The target was a Zf-CGNR multi-domain protein from Nocardioidaceae.

Target sequence: MVRDFVNTTDHETASDELDSRAALGRYLRREGLLTGSARATADDLDLALRLRSGLRRALELNHDGGGADLPALAAALADLPIALTWAGSAPVLGADAAGVRGALARIGIAAHEAAAADQWWRLKICSFDECEWAYYDRSKNRSRSFCEYGCGNKLKTRAYRARQRARTPG

Starting minibinder sequence: GFDYLSEAEKARFRAVLEAMMKPLENEIMALIAQREANPENKKEYSAQIFAAKRAYQRLRRILREV

Backbone model:
Amino acid sequence: MVRDFVNTTDHETASDELDSRAALGRYLRREGLLTGSARATADDLDLALRLRSGLRRALELNHDGGGADLPALAAALADLPIALTWAGSAPVLGADAAGVRGALARIGIAAHEAAAADQWWRLKICSFDECEWAYYDRSKNRSRSFCEYGCGNKLKTRAYRARQRARTPG
Amino acid sequence: GFDYLSEAEKARFRAVLEAMMKPLENEIMALIAQREANPENKKEYSAQIFAAKRAYQRLRRILREV
Repeated sequence: MVRDFVNTTDHETASDELDSRAALGRYLRREGLLTGSARATADDLDLALRLRSGLRRALELNHDGGGADLPALAAALADLPIALTWAGSAPVLGADAAGVRGALARIGIAAHEAAAADQWWRLKICSFDECEWAYYDRSKNRSRSFCEYGCGNKLKTRAYRARQRARTPG
Repeated sequence: GFDYLSEAEKARFRAVLEAMMKPLENEIMALIAQREANPENKKEYSAQIFAAKRAYQRLRRILREV
């Protein structure tokens, strides 16, 4: 859920799936996070974009084990309507509103659940600066630096070409 | 979930998902290379690359749940 949300924008292709209030609504419905006819407000879109940017920054920091202050992410998370409730036989975190803000709250809960399962640190941003795709590090020692699309090899090829140009400047 | 499936059925389903994902991964890398070779068509390739990356990511999520 978190990876999919962060990847609604893509540096490599200059794409943004959340480029309007209507687009945010379509995304959240496609993901099963929003039902019915609720419409995103301008404030809802602002919150979604702030949450996405904050989560992306956190995923960038996961290469270095986290531990940075993230005030923009903290502010976006604080705006999510989340409550601890009783769900039949156990306490659960749930969205404390219907509609778009409730759907965004479910993304925040998924981030918390990844952290509670000790899986948060596997969510990362590809280290290739022409890519920056969010990926899940499945490596045993949590040391993978690149997404699934060959970016390690692309970076090696770029560095080789740069060394060749430095030898024979044209 | 997929708890209604036997372990044998889950293994077959994982194999199907993996068989779908590998060609898509190769397609994404090929489209990126084709975009580099055809800068006049950059927007068309970028749309296809983004769509293919989103599809691959959805399959990967399903595979994790099996």

All structures and effects described here were computed, and none was confirmed by experiment.

With the binder substitutions M29L and R35Q, the modelled interface deteriorated, and the starting design remained the parent sequence. In the parent's first helix, Met29 rested against target Tyr149, while Arg35 formed a salt bridge with target Glu12 and hydrogen-bonded to its backbone. The variant could not be placed reliably on the target. Neutral glutamine cannot maintain a salt bridge, a plausible cost, although the leucine may also have contributed.

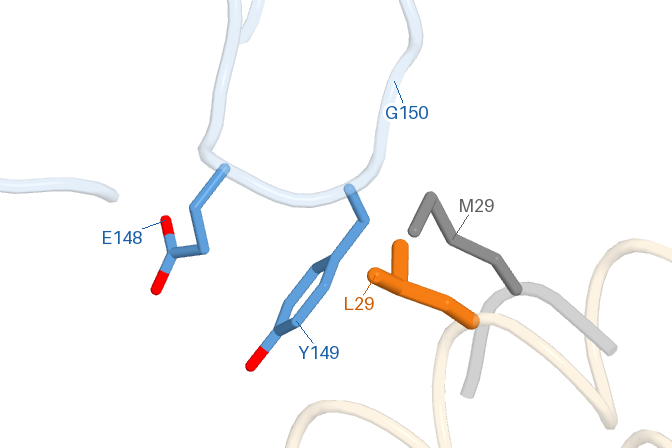
M29L beside target Glu148, Tyr149 and Gly150, with the old side chain in gray, the new one in orange and target residues in blue. Only one of the repeated predictions is pictured each time, with dashes for its possible hydrogen bonds; some don't hold up in repeat predictions, and the text doesn't count them.

R60K and R61E, in the second helix, also made the modelled interface deteriorate and were dropped. Binder Arg60 had lain against the like-charged target Arg138, and binder Arg61 had paired with target Glu31. No dependable arrangement was predicted for the variant. Lysine kept the positive charge at position 60, while glutamate at 61 probably turned an attraction into a repulsion.

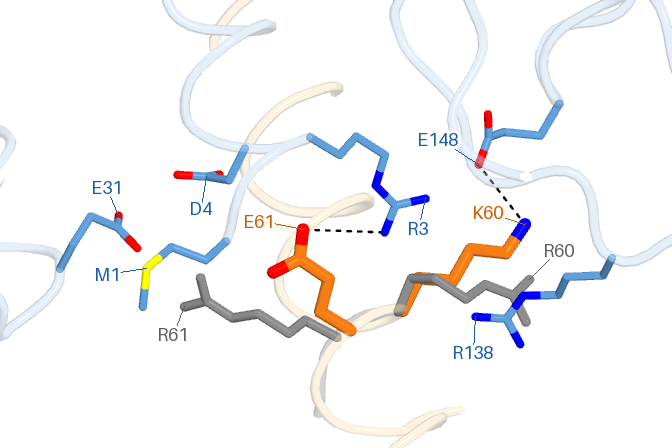
R60K and R61E among target residues including Glu31 and Arg138.

Combining I49Y with F50S caused a large deterioration, so the parent sequence was kept. In the binder's second helix, Ile49 had touched target Thr13, and Phe50 had spread across target Asp10, Thr13, Ser15, Glu17 and Trp133. The variant's binding mode was uncertain. Serine was probably too small to cover this patch, but the bulkier tyrosine was not tested alone.

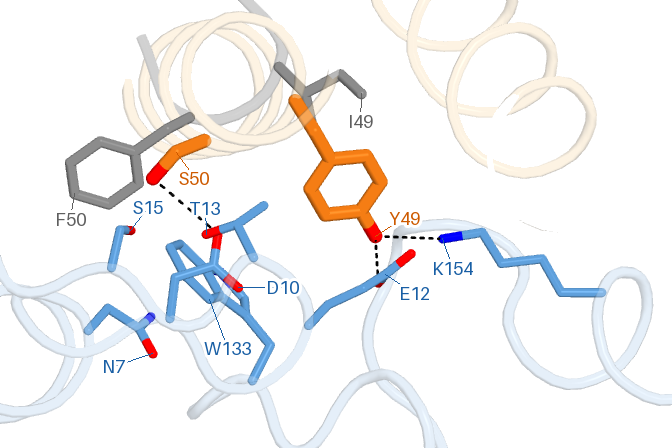
I49Y and F50S near target Asp10, Thr13, Ser15 and Trp133.

The single substitution R60D greatly improved the modelled interface and entered the parent sequence. Where arginine had faced target Arg138 with the same charge, binder Asp60 formed salt bridges with both Arg138 and Arg3 of the target. Binder Arg61 also gained contact with target Met1, and binder Arg64 no longer lay close to Arg138. Complementing this basic patch apparently outweighed the aspartate's proximity to the acidic target Glu148.

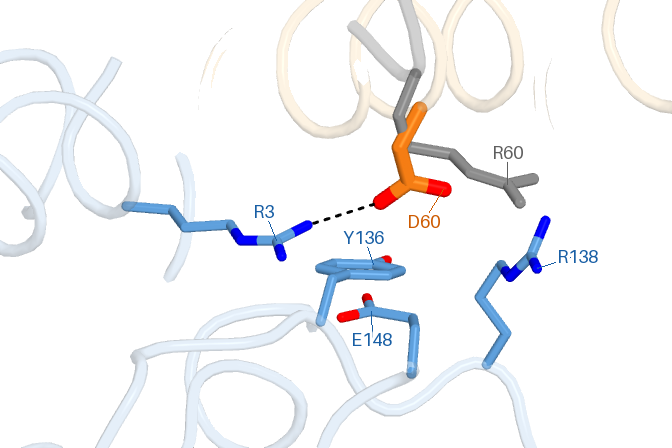
R60D with target Arg3, Tyr136, Arg138 and Glu148.

The modelled interface deteriorated with F50I, R61V and R64L, and none was retained. Of the target residues covered by phenylalanine, binder Ile50 reached only Asp10 and Trp133. Binder Val61 merely grazed target Arg3 and Asp4, whereas arginine had made salt bridges with target Asp4 and Glu31. Binder Leu64 kept a contact with target Tyr136 and added one with Arg138, so the losses at 50 and 61 seemed the likelier causes.

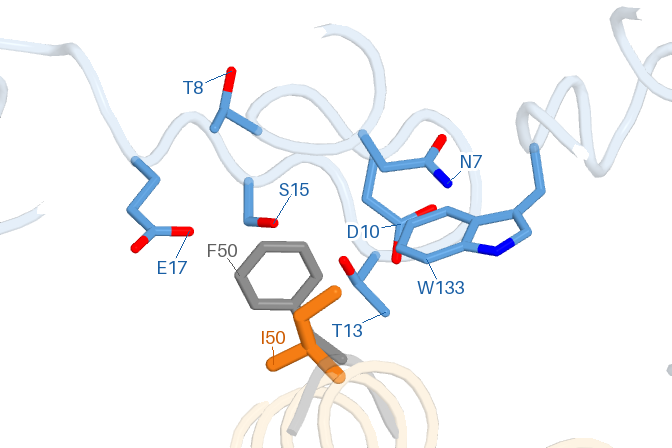
F50I against target Asp10, Thr13, Ser15, Glu17 and Trp133.

R64V left the modelled interface essentially unchanged and was not adopted. Near the end of the binder's second helix, valine touched target Tyr136 as arginine had, suggesting that this contact needed neither a long side chain nor a charge.

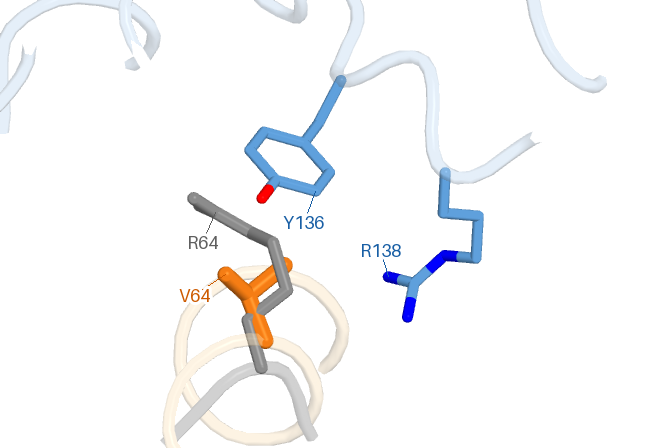
R64V next to target Tyr136 and Arg138.

A variant carrying I28V and Y56H improved the modelled interface and became the parent sequence. Binder Val28, in the first helix, still met target Tyr149. From the second helix, binder His56 preserved the tyrosine's packing against target Glu148 and Tyr149 and added a hydrogen bond to Tyr149. Binder Glu25 also came into contact with Glu148. The smaller imidazole ring may have placed a polar atom more favorably, though neither substitution was examined separately.

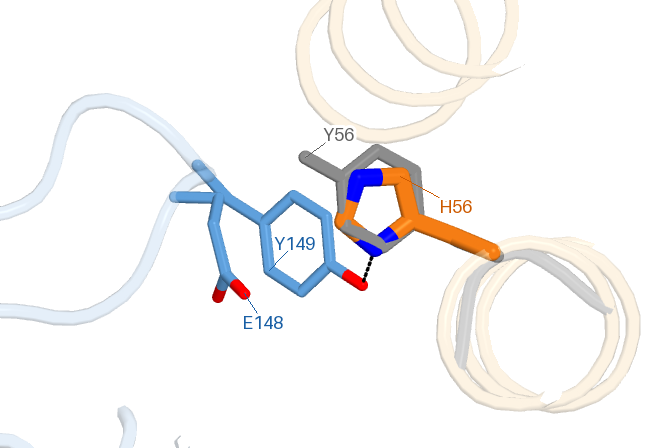
Y56H alongside target Glu148 and Tyr149.

F50Y made no appreciable difference, and the parent sequence kept phenylalanine. Binder Tyr50 covered the same target residues and added hydrogen bonds to target Glu17 and the backbone of target Asn7. The conserved ring may explain why it was tolerated, but the contacts did not reveal why the extra bonds brought no benefit.

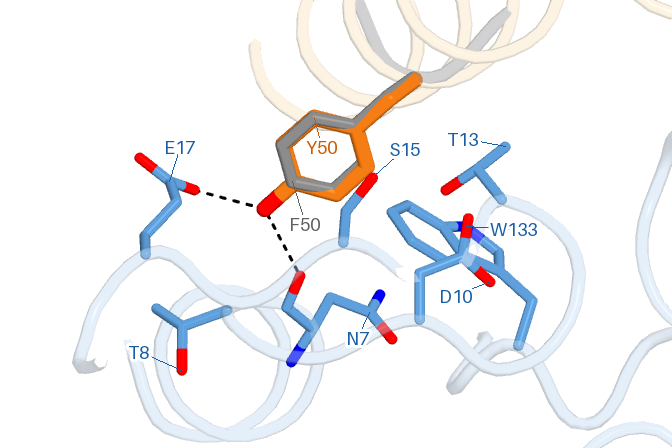
F50Y with target residues including Asn7, Asp10, Glu17 and Trp133.

With K53M, the modelled interface deteriorated sharply, and the variant was discarded. Binder Lys53, midway along the second helix, had lain against target Trp133 and Tyr149 while forming a salt bridge with target Asp10. Methionine retained the aromatic contacts but not the salt bridge, and binder Ile49 and Phe50 both lost contact with target Thr13. A new ion pair between binder Glu36 and target Lys154 did not compensate, suggesting that the charge at 53 helped anchor the helix.

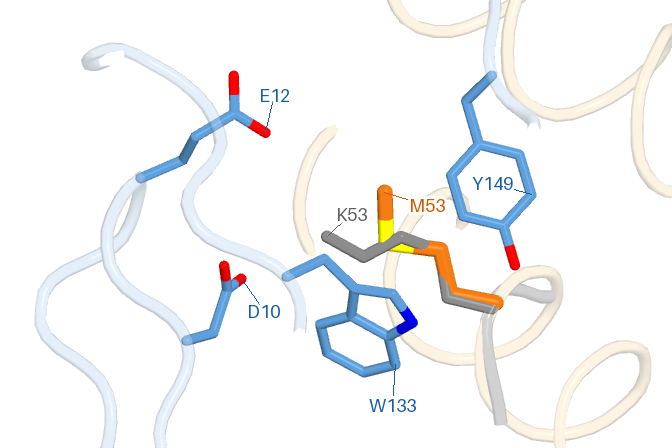
K53M amid target Asp10, Glu12, Trp133 and Tyr149.

F50Q together with H56F led to a deterioration, leaving the parent sequence as it was. Binder Gln50 exchanged the ring's broad packing for a hydrogen bond to target Thr13. Binder Phe56, whose side chain has no polar group, still touched target Glu148 but lost both packing and hydrogen bonding with target Tyr149. Either loss could have accounted for the result.

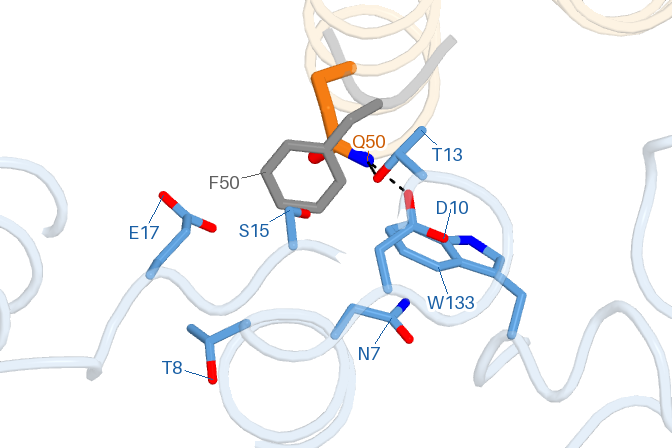
F50Q near target Asp10, Thr13, Glu17 and Trp133.

The substitution K53R made the modelled interface deteriorate, and lysine was retained. Binder Arg53 kept the contacts with target Trp133 and Tyr149 and formed salt bridges with both Asp10 and Glu12 of the target, so the contacts alone did not explain the decline. It was milder than with methionine, consistent with a site that favored positive charge but accommodated lysine's compact amino group better than a broad guanidinium.

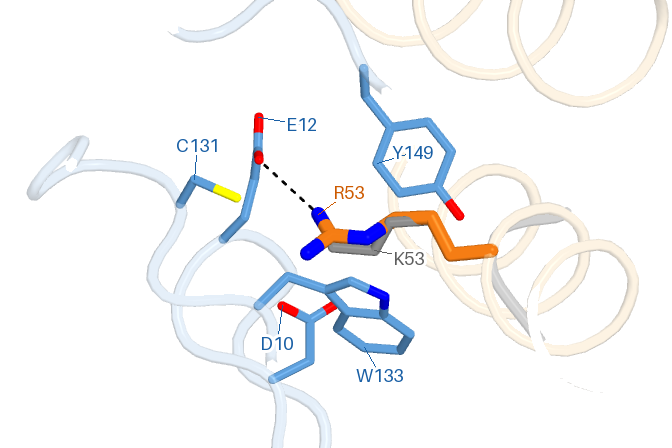
K53R surrounded by target Asp10, Glu12, Cys131, Trp133 and Tyr149.

The modelled interface held about level with S46T, which was not carried forward. Early in the binder's second helix, threonine leaned on target Thr13 just as serine had. Binder Phe50 lost contact with target Asp10, Ser15 and Trp133, while binder Arg54 gained a hydrogen bond to the backbone of target Asn7. These shifts may have offset each other, or the ring's full spread may have been dispensable.

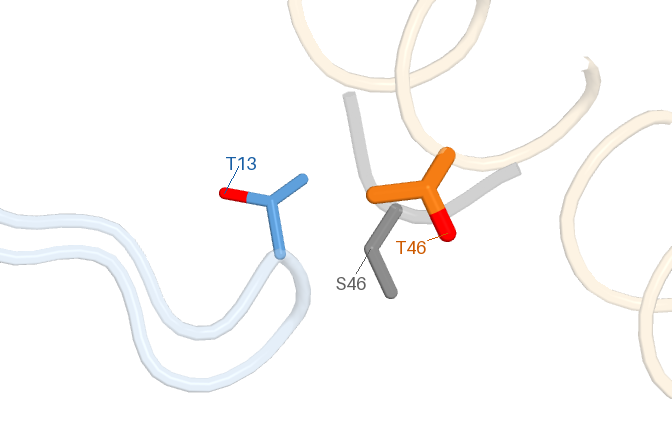
S46T beside target Thr13.

Introducing I32N, R35V and L63Y caused the modelled interface to deteriorate, and the parent sequence stood. Binder Ile32 had touched target Glu12, whereas Asn32 met target Lys154. Binder Val35 made no consistent contact, forfeiting arginine's salt bridge and hydrogen bond with Glu12. Binder Tyr63 lay against target Arg138 as leucine had. Releasing Glu12 was a likely cause, in keeping with the earlier variant containing R35Q.

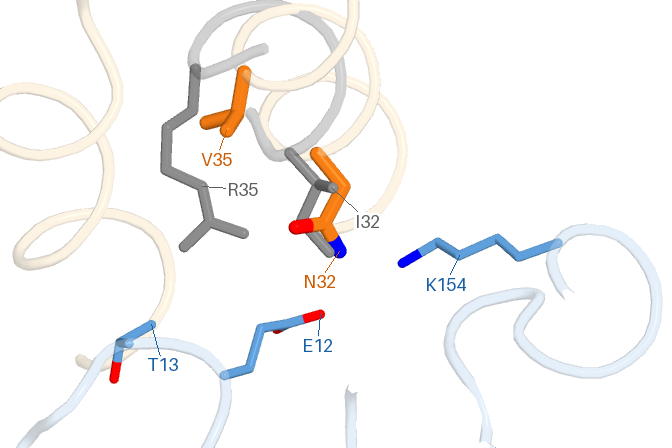
I32N and R35V with target Glu12, Thr13 and Lys154.

S46N, F50R and R54L together improved the modelled interface, and all three joined the parent sequence. Binder Asn46 maintained the contact with target Thr13. Binder Arg50 replaced broad aromatic packing with salt bridges to target Asp10 and Glu17 and a hydrogen bond to the backbone of target Asn7. Binder Arg54 had paired with Glu17 but also sat near the like-charged target Arg30, whereas Leu54 only brushed target Glu17 and Trp133. Moving the positive charge from 54 to 50 may have served the acidic patch while easing repulsion, but the individual contributions were not resolved.

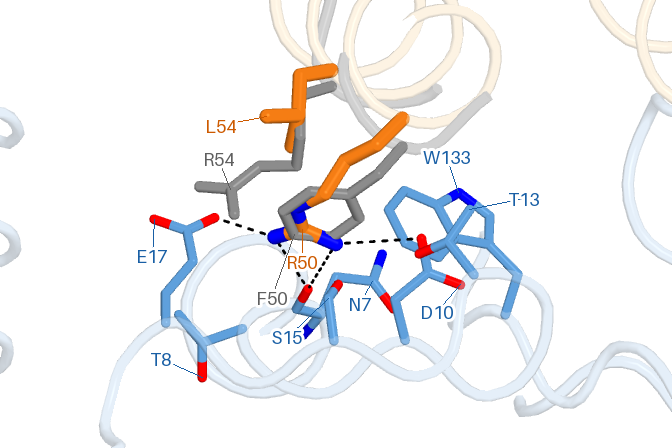
F50R and R54L facing target Asn7, Asp10, Glu17 and Trp133.

In the variant with E25P, R35P and R50D, the modelled interface deteriorated severely, and the substitutions were rejected. Binder Glu25 had contacted target Glu148 and Tyr149, and the two binder arginines had engaged target Glu12, Asp10 and Glu17. The prediction gave no trustworthy placement for this variant. Prolines, which lack a backbone amide hydrogen, could have disrupted the first helix, and aspartate at 50 would have presented a negative charge to an acidic patch.

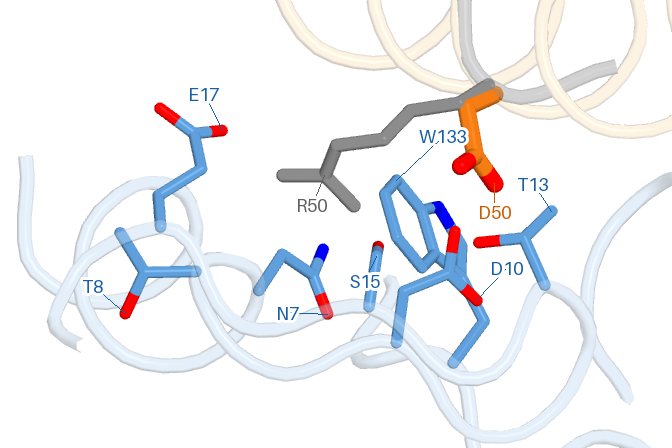
R50D, with the variant overlaid on the parent's pose, near target Asn7, Asp10 and Glu17.

K53W with L54K likewise produced a large deterioration and was not kept. Binder Lys53 had bridged to target Asp10 beside target Trp133 and Tyr149, while binder Leu54 had made only glancing contact. The variant's position on the target could not be assigned reliably. Tryptophan removed the charge at 53 and may have crowded the aromatic residues, and lysine at 54 may have restored repulsion from target Arg30.

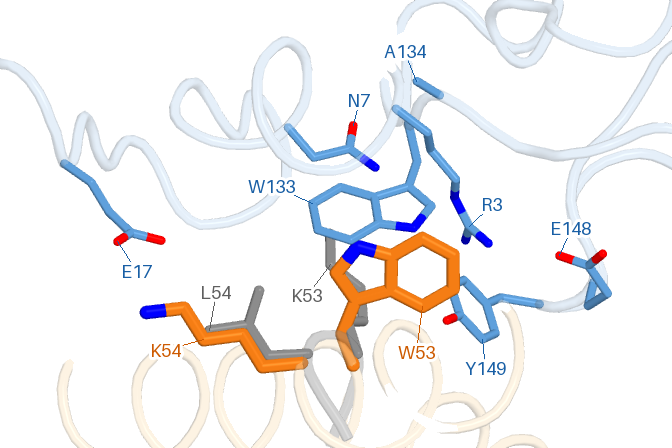
K53W and L54K, with the variant overlaid on the parent's pose, near target Glu17, Trp133 and Tyr149.

The best design overall carried I28V, S46N, F50R, R54L, Y56H and R60D. Its modelled interface was greatly improved over that of the starting design and was predicted with confidence.

Final minibinder sequence: GFDYLSEAEKARFRAVLEAMMKPLENEVMALIAQREANPENKKEYNAQIRAAKLAHQRLDRILREV

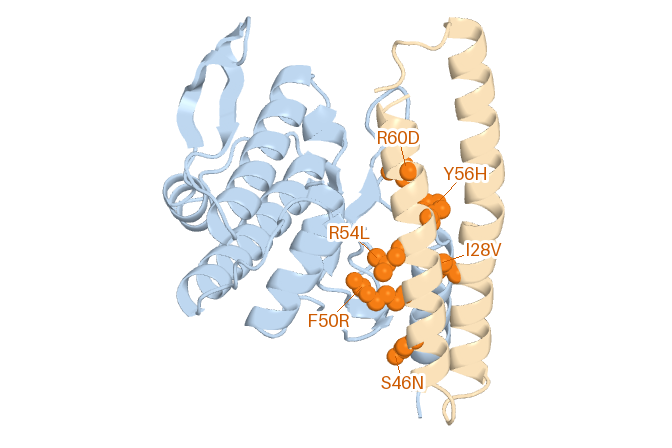
The whole final complex, with the target in pale blue, the binder in pale orange and the side chains that differ from the start as orange spheres.

Taken together, the predictions favored a helical binder whose charges complemented each local patch of the target. The clearest evidence came from single substitutions: aspartate at binder position 60, facing target Arg3 and Arg138, and lysine at 53, reaching target Asp10 alongside Trp133 and Tyr149. Combined substitutions supported arginine at 50, facing target Asp10 and Glu17, with leucine at 54, and a hydrogen-bonding histidine at 56 with valine at 28, both against target Tyr149. They also favored keeping binder Arg35 opposite target Glu12 and binder Arg61 opposite target Asp4 and Glu31.

Around these positions, the favored design retained hydrophobic side chains at 29, 32 and 49, against target Tyr149, Glu12 and Thr13 respectively. Binder Gln57, which was never varied, hydrogen-bonded to target Asn7. Position 46 accepted small polar residues, and position 64 tolerated valine. The predictions disfavored a positive charge at 60 and every tested replacement of Lys53, even arginine. With less certainty, because the substitutions came in groups, they also disfavored serine, isoleucine, glutamine or aspartate at 50, phenylalanine at 56, loss of the arginines at 35 and 61, and prolines within the first helix.